# Side-chain chemistry of a minibinder against a DUF190 domain-containing protein

A protein surface that mixes hydrocarbon, charged side chains and backbone polar groups poses an awkward chemical problem. Covering the hydrocarbon is generally favorable, but each polar group buried along with it loses contact with water and needs a new partner. The site considered here, on a DUF190 domain-containing protein, presented such a mixture to a 94-residue minibinder.

Target sequence: MSTTNHDAESADATEPLLTTRSKKVRFYIPIEKDGAKEIVETVITRLARHFGGATRLPAKGAYVMNDGELVLEEVAVVDCFGVDGGLDELSQIACEIKAGLDEESVAFEITDVATAFA

Starting binder sequence: MKVTVELEKLEDGKFKANITVTDDDGTVTNHSFTASADNLDEMLDKIDETEEFSEEQKENAKEAAKIAHYVGKKMAENDDDGKPFKAWIIMSFN

Backbone model:
Amino acid sequence: MSTTNHDAESADATEPLLTTRSKKVRFYIPIEKDGAKEIVETVITRLARHFGGATRLPAKGAYVMNDGELVLEEVAVVDCFGVDGGLDELSQIACEIKAGLDEESVAFEITDVATAFA
Amino acid sequence: MKVTVELEKLEDGKFKANITVTDDDGTVTNHSFTASADNLDEMLDKIDETEEFSEEQKENAKEAAKIAHYVGKKMAENDDDGKPFKAWIIMSFN
């Protein structure tokens, strides 16, 4: 029985300790600009349809602009587990965020997590 | 261990990569270089060449770089006008 079917195919980077490894993504989406709520809803919907679920959390962020100015803003954090093998979908989502918000940059985090079944 | 890969797409078809490794004890190690956007192997080789990273740090940095490179290429393809952009990919290895 293999619990790592979304890791690199046939590549055995997973240790033989019977641990389950999977990837979690976290997107950081500024929500104060016009149209941001629609972008957040699109991201949640795409993640849920492709990977089976998504969680949205409110947050506040602080960013230093290219000119050095500190900006404080509201941010939506969108999490999704089980994104192994989904880099094409994640990349398209990142592109949508950047284009939809006309941002100079996009940030997301991928965490290699040990998954426990309860 | 956490690895942050900052990719900046440059106008000359290259990525400027800034890789930061934060160990569990909080030690921060950094390595920066430029590599062709079309050549993942060049990026991986430059990670392997540094003496600043331990063997474990190199392996984790290469895993993060593969993801960052894929994302950066897709963003460059969709951005279509050659404008610079940055992407941050953060991986936590537990």
């Amino acid at each position: 029985m293999s619990t790592t079917n979304h890791d690199a195919e046939s590549a055995d980077a997973t240790e033989p300790l019977l641990t389950t490894r999977s990837k979690k993504v976290r997107f950081y989406i500024p929500i104060e600009k016009d149209g941001a709520k629609e972008i957040v809803e699109t991201v949640i919907t795409r993640l849920a349809r492709h990977f089976g679920g998504a969680t949205r959390l409110p947050a506040k962020g602080a960013y230093v602009m290219n000119d050095g100015e500190l900006v404080l803003e509201e941010v939506a954090v969108v999490d999704c587990f089980g994104v192994d093998g989904g880099l094409d979908e994640l990349s398209q989502i990142a592109c949508e965020i950047k284009a939809g918000l006309d941002e100079e940059s996009v940030a997301f985090e991928i965490t290699d997590v040990a998954t426990a079944f309860a | 261990m956490k690895v942050t890969v900052e990719l900046e797409k440059l106008e000359d078809g290259k990525f400027k990569a800034n890789i930061t490794v934060t160990d569990d004890d909080g030690t921060v190690t950094n390595h920066s270089f430029t590599a062709s956007a079309d050549n993942l192997d060049e990026m991986l080789d430059k990670i392997d060449e540094t003496e600043e990273f331990s063997e474990e740090q190199k392996e984790n940095a290469k895993e993060a770089a593969k993801i960052a490179h894929y994302v950066g290429k897709k963003m460059a393809e969709n951005d279509d006008d050659g404008k610079p952009f940055k992407a941050w990919i953060i991986m936590s290895f537990n």

Every structure and binding outcome described here came from computation rather than experiment. Each variant was made from the best design so far, called the working design, and compared with it. The starting design had no reliably predicted position on the target.

## Binder helix 2 and the C-terminal strand

The first variant, M75→F + M91→I + N94→R, left predicted affinity about the same. It exchanged one hydrophobic residue for another in both helix 2 and strand 4, and added a positive side chain at the end of the binder. Like its parent, it could not be placed on the target with confidence, so there were no contacts to compare. The starting sequence remained the working design.

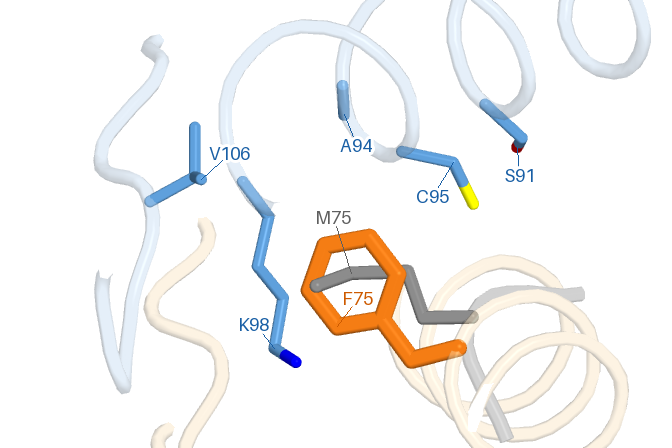
Binder change M75→F, with the old side chain in gray, the new one in orange, and target S91, A94, C95, K98 and V106 in blue. Here and below, any dashes link polar atoms that lie close in one sampled model; the text counts only contacts that most of the models share.

With Y70→K alone, predicted affinity fell. An aromatic ring in helix 2 had given way to a flexible, positively charged chain. Neither design had a dependable binding geometry, so a preference for the ring was only a tentative inference, and the change was dropped.

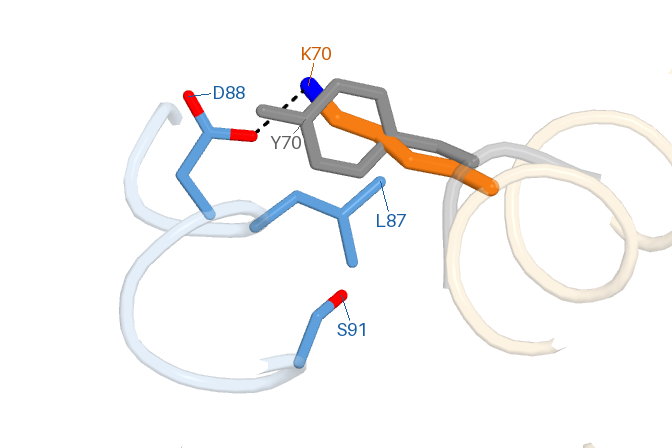
Binder change Y70→K beside target L87, D88 and S91.

Y70→E + I90→K + S92→K also lowered predicted affinity. This variant put an acid on the helix and two lysines on strand 4. Its placement remained uncertain, leaving no way to assign the loss to a particular charge, and none was kept.

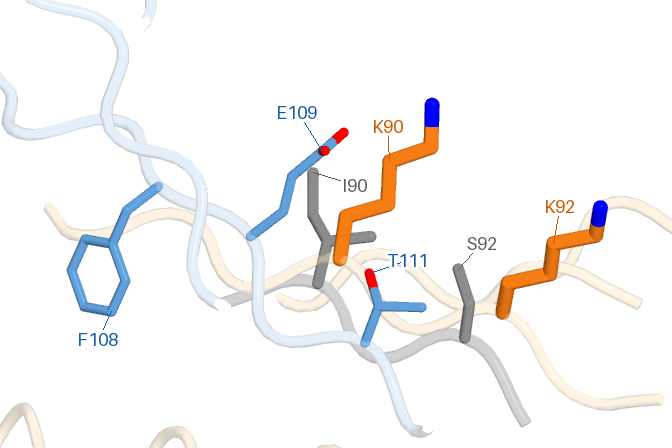
Binder changes I90→K + S92→K with target F108, E109 and T111.

For E63→I + Y70→A + N94→H, predicted affinity fell again. Helix 2 lost an acid and its tyrosine ring, while the terminal residue became histidine. There were no trustworthy contacts to explain the result, although it shared the loss of the ring at 70 with the previous two variants.

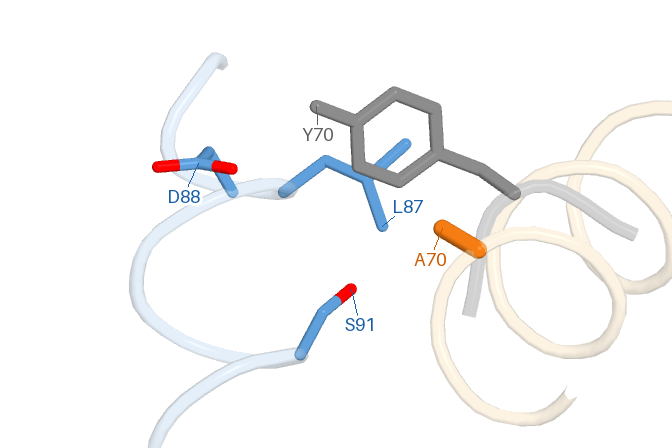
Binder change Y70→A near target L87, D88 and S91.

Y70→H + I89→L + I90→M raised predicted affinity and became the working design. The binder now had a well-defined position. In helix 2, H70 rested against target L87 and hydrogen-bonded to target D88, a pairing suited to a ring that carries polar nitrogens. In strand 4, L89 lay against target F108, E109 and I110. Binder M90 touched target E109 and formed backbone hydrogen bonds with F108 and I110.

The modelled binder thus extended a target sheet by one strand while laying its helix against a target helix. Because the three changes arrived together, none could take sole credit.

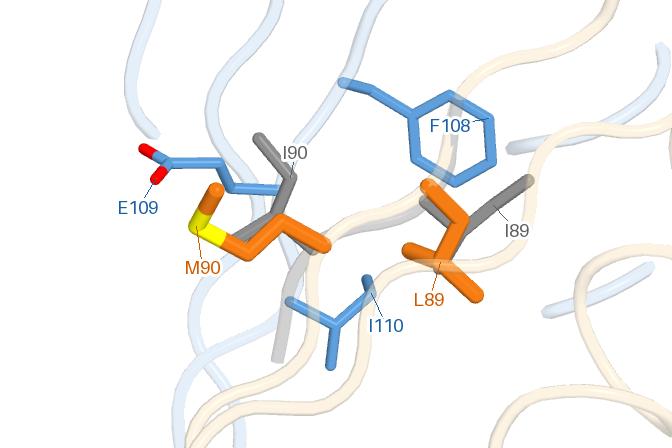
Binder changes I89→L + I90→M alongside target F108, E109 and I110.

## The strand pairing and the helix face

After the single change S92→T, predicted affinity rose. Both residues made backbone hydrogen bonds with target I110 and D112 and leaned against T111, but elsewhere binder I67 gained a contact with target I110. Threonine branches at its β-carbon and generally favors strands more than serine does, so it may have steadied the end of the pairing. T92 was carried forward.

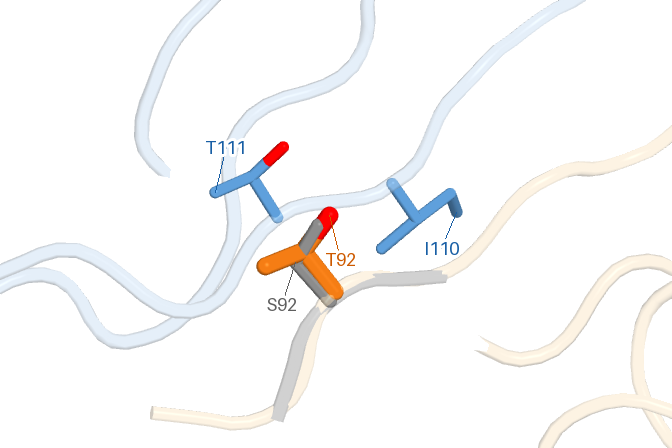
Binder change S92→T next to target I110 and T111.

V71→S brought predicted affinity down. The valine in helix 2 had fitted against target S91 and F108; serine still touched F108 and formed a hydrogen bond to S91. Binder K74 gained a salt bridge to target D88 and a contact with target Q92, but binder H70 lost its hydrogen bond to D88, and binder N78 parted from target C95. The new polar interactions apparently did not repay the loss of nonpolar bulk beside the phenylalanine. Valine stayed.

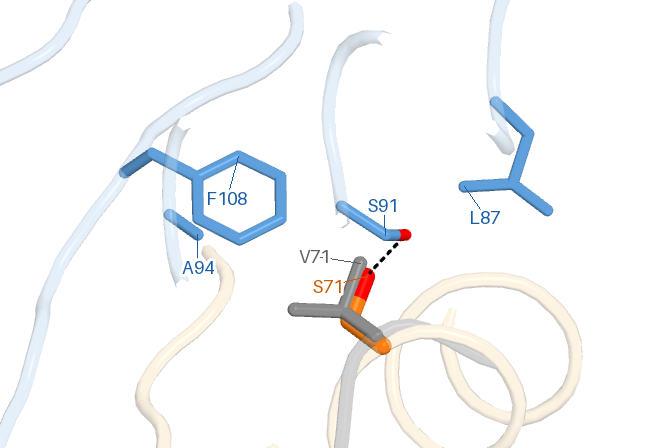
Binder change V71→S among target L87, S91, A94 and F108.

With H70→K + M75→L + L89→I, predicted affinity fell sharply, and the binder could no longer be placed reliably. In the working design, H70 had engaged target L87 and D88, M75 had nestled among target A94, C95, K98 and V106, and L89 had covered target F108 through I110. Two of the changes preserved hydrophobic character, but leucine lacks methionine's reach and isoleucine branches closer to the backbone than leucine. Either altered shape, or the loss of the ring at 70, could have been responsible.

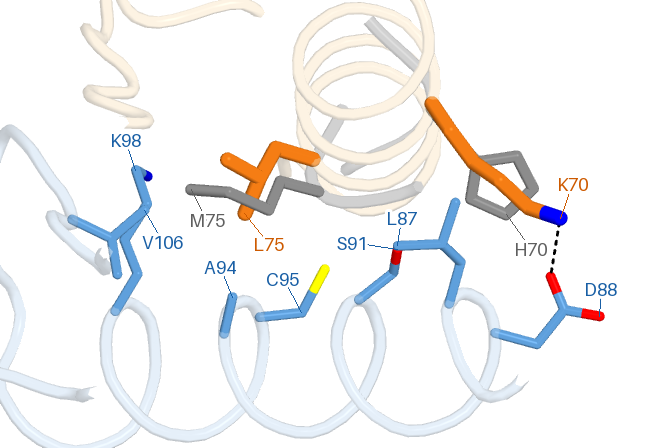
Binder changes H70→K + M75→L with target L87, D88, S91, A94, C95, K98 and V106.

The strand variant M90→R + T92→N + F93→N reduced predicted affinity. Positions 90 and 92 kept their backbone pairing and their contacts with target E109 and T111, and N92 even added a hydrogen bond to T111. Position 93 only grazed target D112 before and after. The contacts did not explain the decline, though asparagine's weak preference for strands may have contributed.

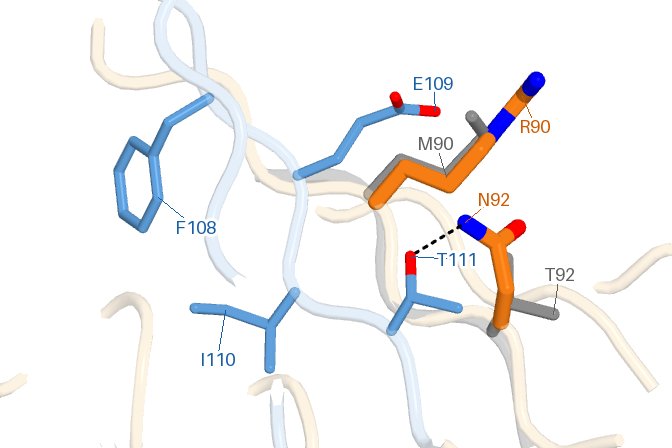
Binder changes M90→R + T92→N opposite target F108, E109, I110 and T111.

V71→A + M75→Q + N94→L produced a large fall in predicted affinity. A71 still reached target F108 but no longer S91, and Q75 kept target C95 and K98 while losing A94 and V106. At the terminus, L94 traded a hydrogen bond to the backbone of target D112 for contacts with D112, V113 and A114. Binder N78, K86 and L89 also lost touch with target C95, S105 and E109, respectively. A smaller, more polar helix face plausibly loosened the fit, though the terminal change could not be excluded.

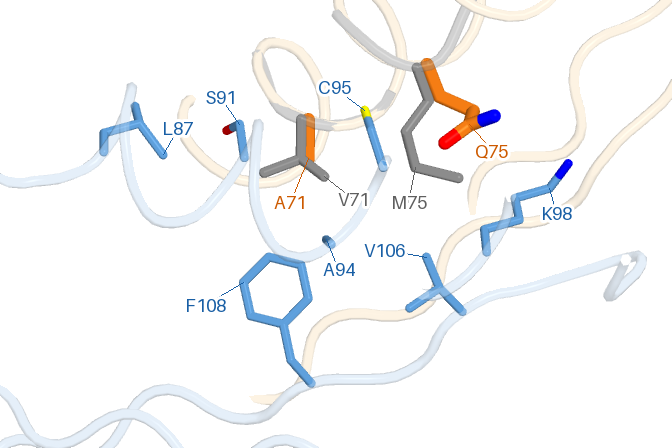
Binder changes V71→A + M75→Q facing target L87, S91, A94, C95, K98, V106 and F108.

When M75→R + F85→W + F93→R was tried, predicted affinity dropped steeply and no dependable binding geometry remained. Binder M75 and F85 had both lain against target K98, whereas F93 had merely brushed target D112. Arginine at 75 would bring a positive charge into a largely nonpolar patch beside that lysine, and tryptophan at 85 would need more room. Without new contacts to inspect, both explanations remained conjecture.

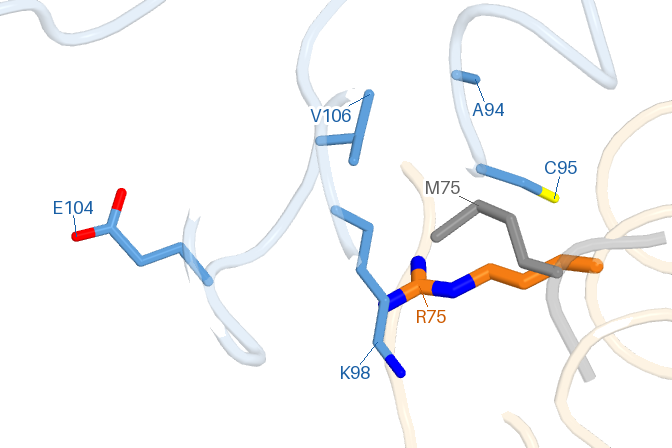
Binder change M75→R with target A94, C95, K98, E104 and V106.

## The charged rim and the nonpolar center

E63→Y caused predicted affinity to fall. The glutamate in helix 2 had formed a salt bridge with target K23; tyrosine lay against the same lysine but offered no opposite charge. Binder M75 also lost its contact with target A94. This suggested that the charge pair was worth more here than added aromatic surface, and E63 was retained.

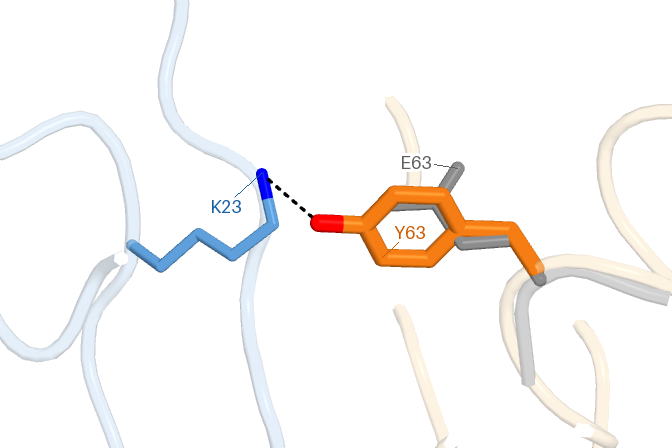
Binder change E63→Y beside target K23.

With D79→N + K86→R + A87→L, predicted affinity rose sharply, and all three changes entered the working design. On strand 4, binder A87 had scarcely reached target V106, whereas leucine settled against both V106 and F108. R86 behaved as the lysine had, pairing its backbone with target E104 and V106 and touching S105. In the loop after helix 2, N79 replaced a salt bridge to target K98 with a hydrogen bond. Better filling of the nonpolar space was the most evident explanation, but the leucine was never tested alone.

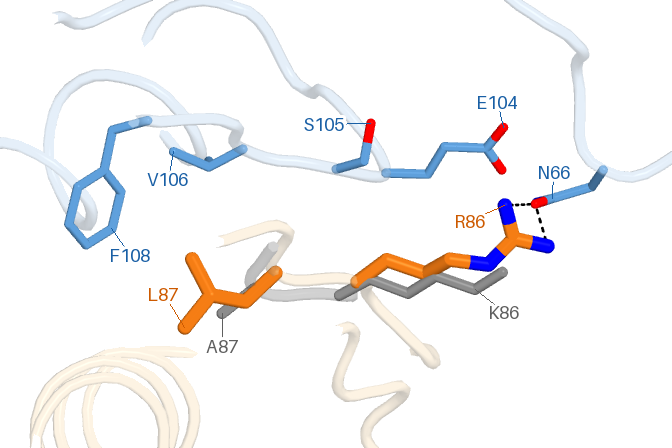
Binder changes K86→R + A87→L with target N66, E104, S105, V106 and F108.

The isomeric change I67→L lowered predicted affinity. Isoleucine in helix 2 had touched target I110, while leucine met target L87 instead. On strand 4, the binder's own L87 lost contact with target V106, and binder L89 lost target E109 and I110. Moving one methyl branch seemed to disturb how the helix and strand fitted the target together, so isoleucine stayed.

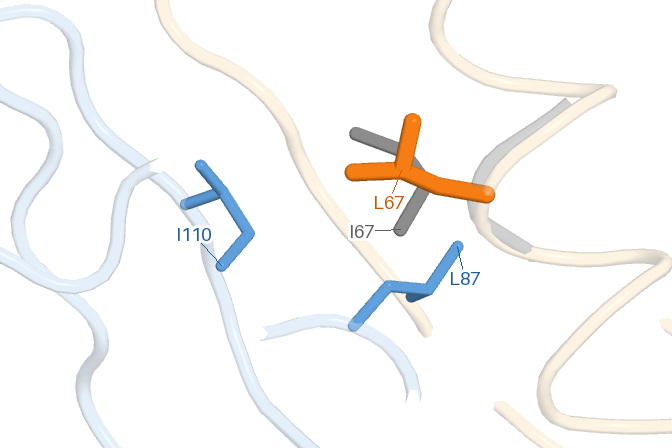
Binder change I67→L with target L87 and I110.

M75→E + M90→N + T92→L sent predicted affinity far down. E75 formed a salt bridge with target K98 and still touched C95, but gave up A94 and V106, as glutamine had. N90 added a hydrogen bond to target E109, L92 still met T111, and the backbone pairing at both positions survived. Nearby, binder N78 lost target C95, N79 lost its hydrogen bond to K98, and an unfavorable approach between binder D81 and target D102 disappeared. Lost nonpolar coverage at 75 may have outweighed the polar gains, although the strand changes could also have cost something.

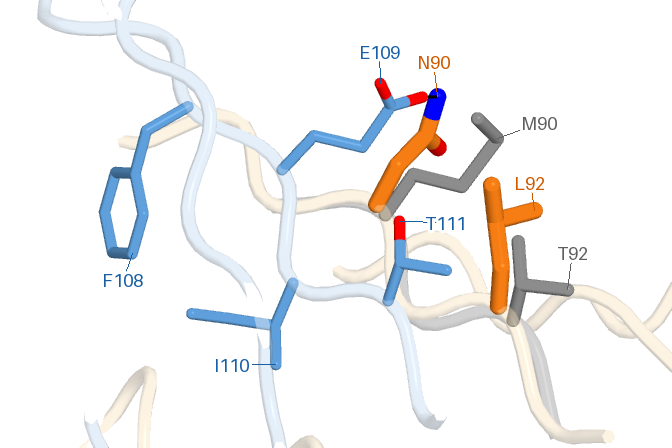
Binder changes M90→N + T92→L along target F108, E109, I110 and T111.

## The binder's sheet and adjoining helix

For T4→R + M90→K + T92→K, the result was a fall in predicted affinity. Position 4, in strand 1, had no lasting contact with the target in either form. Both lysines preserved the backbone pairing and the contacts with target E109 and T111, and K90 added a salt bridge to E109. Those contacts gave no reason for the loss. One possibility was that giving up strand-favoring T92 cost more than the charge pair returned.

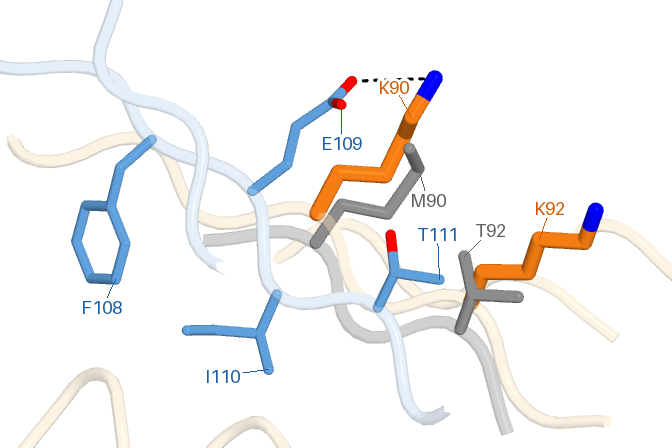
Binder changes M90→K + T92→K across from target F108, E109, I110 and T111.

On its own, F85→H decreased predicted affinity. Either ring on strand 4 rested against target K98, but with histidine the hydrogen bond from binder N79 to K98 was lost. The larger, less polar phenylalanine probably covered the lysine's hydrocarbon stem better and may have helped position its tip. F85 was kept.

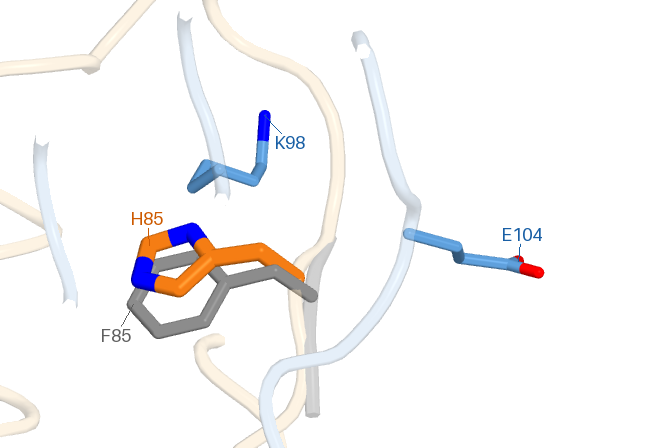
Binder change F85→H near target K98 and E104.

K9→D made no appreciable difference to predicted affinity. Neither residue at this strand 1 position engaged the target consistently, which fitted the indifference to a full charge reversal. The working design kept its lysine.

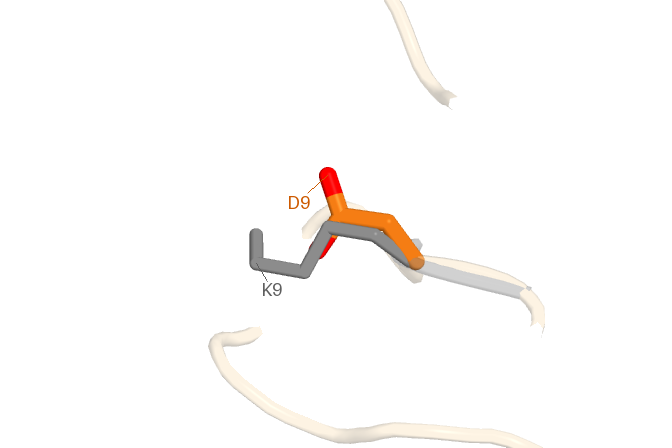
Binder change K9→D, with no target residue close enough to be drawn.

With H70→E + L87→V + T92→S, predicted affinity fell a long way. E70 still touched target L87 but lost the hydrogen bond to target D88, which instead formed a salt bridge with binder K74. The shorter binder V87 only skimmed target V106 and F108. S92 kept its contact with target T111 and its backbone bond to I110, but lost the one to D112. Three separate parts of the interface had lost interactions, and their shares of the decline could not be separated.

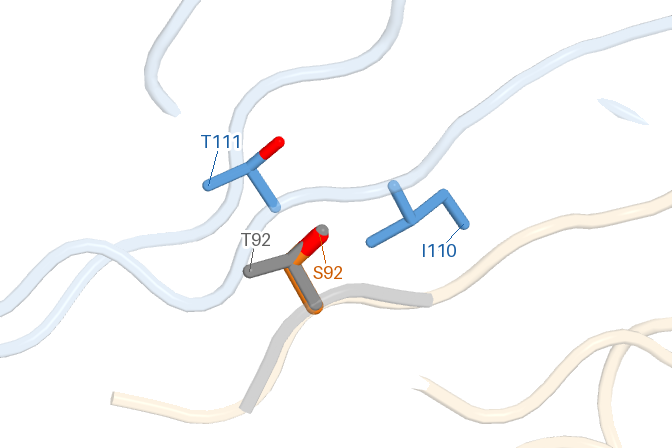
Binder change T92→S beside target I110 and T111.

## The whole interface

The best design overall carried Y70→H + D79→N + K86→R + A87→L + I89→L + I90→M + S92→T. Its predicted affinity was far above that of the starting design, and its interface was modelled with confidence.

Final binder sequence: MKVTVELEKLEDGKFKANITVTDDDGTVTNHSFTASADNLDEMLDKIDETEEFSEEQKENAKEAAKIAHHVGKKMAENNDDGKPFRLWLMMTFN

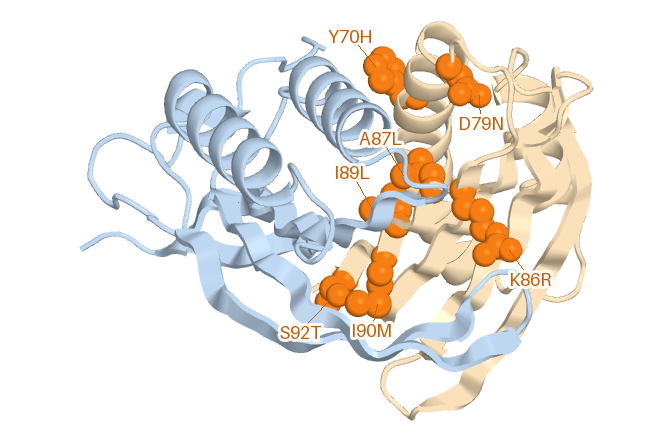
The final complex, with the target in pale blue, the binder in pale orange and side chains that differ from the start as orange spheres.

The predictions favored a binder strand paired with the target from E104 to D112, through the backbones of binder positions 86, 88, 90 and 92. Threonine was preferred to serine at 92. Between those positions, hydrophobic binder L87, L89 and M91 covered target V106, F108 and I110. Support for the two leucines, and for methionine at 90, came only from combined changes.

On helix 2, the predictions favored an acid at 63 for target K23, isoleucine at 67 for target I110, and valine at 71 against target S91 and F108. Single changes supported each of these, as well as phenylalanine at strand position 85 beside target K98. Combined changes pointed to a hydrogen-bonding ring at 70, for target L87 and D88, and a long nonpolar side chain at 75, able to reach target A94 and V106.

The changes to avoid, by the same predictions, were smaller side chains at binder 71 and 87, polar or charged ones at 71 and 75, and loss of the ring at 70. Even exchanging hydrophobic isomers called for caution. New hydrogen bonds and salt bridges repeatedly appeared in variants whose predicted affinity fell, so the favored approach was to preserve the close nonpolar fit, the backbone pairing and the contacts with target K23 and D88 before adding more.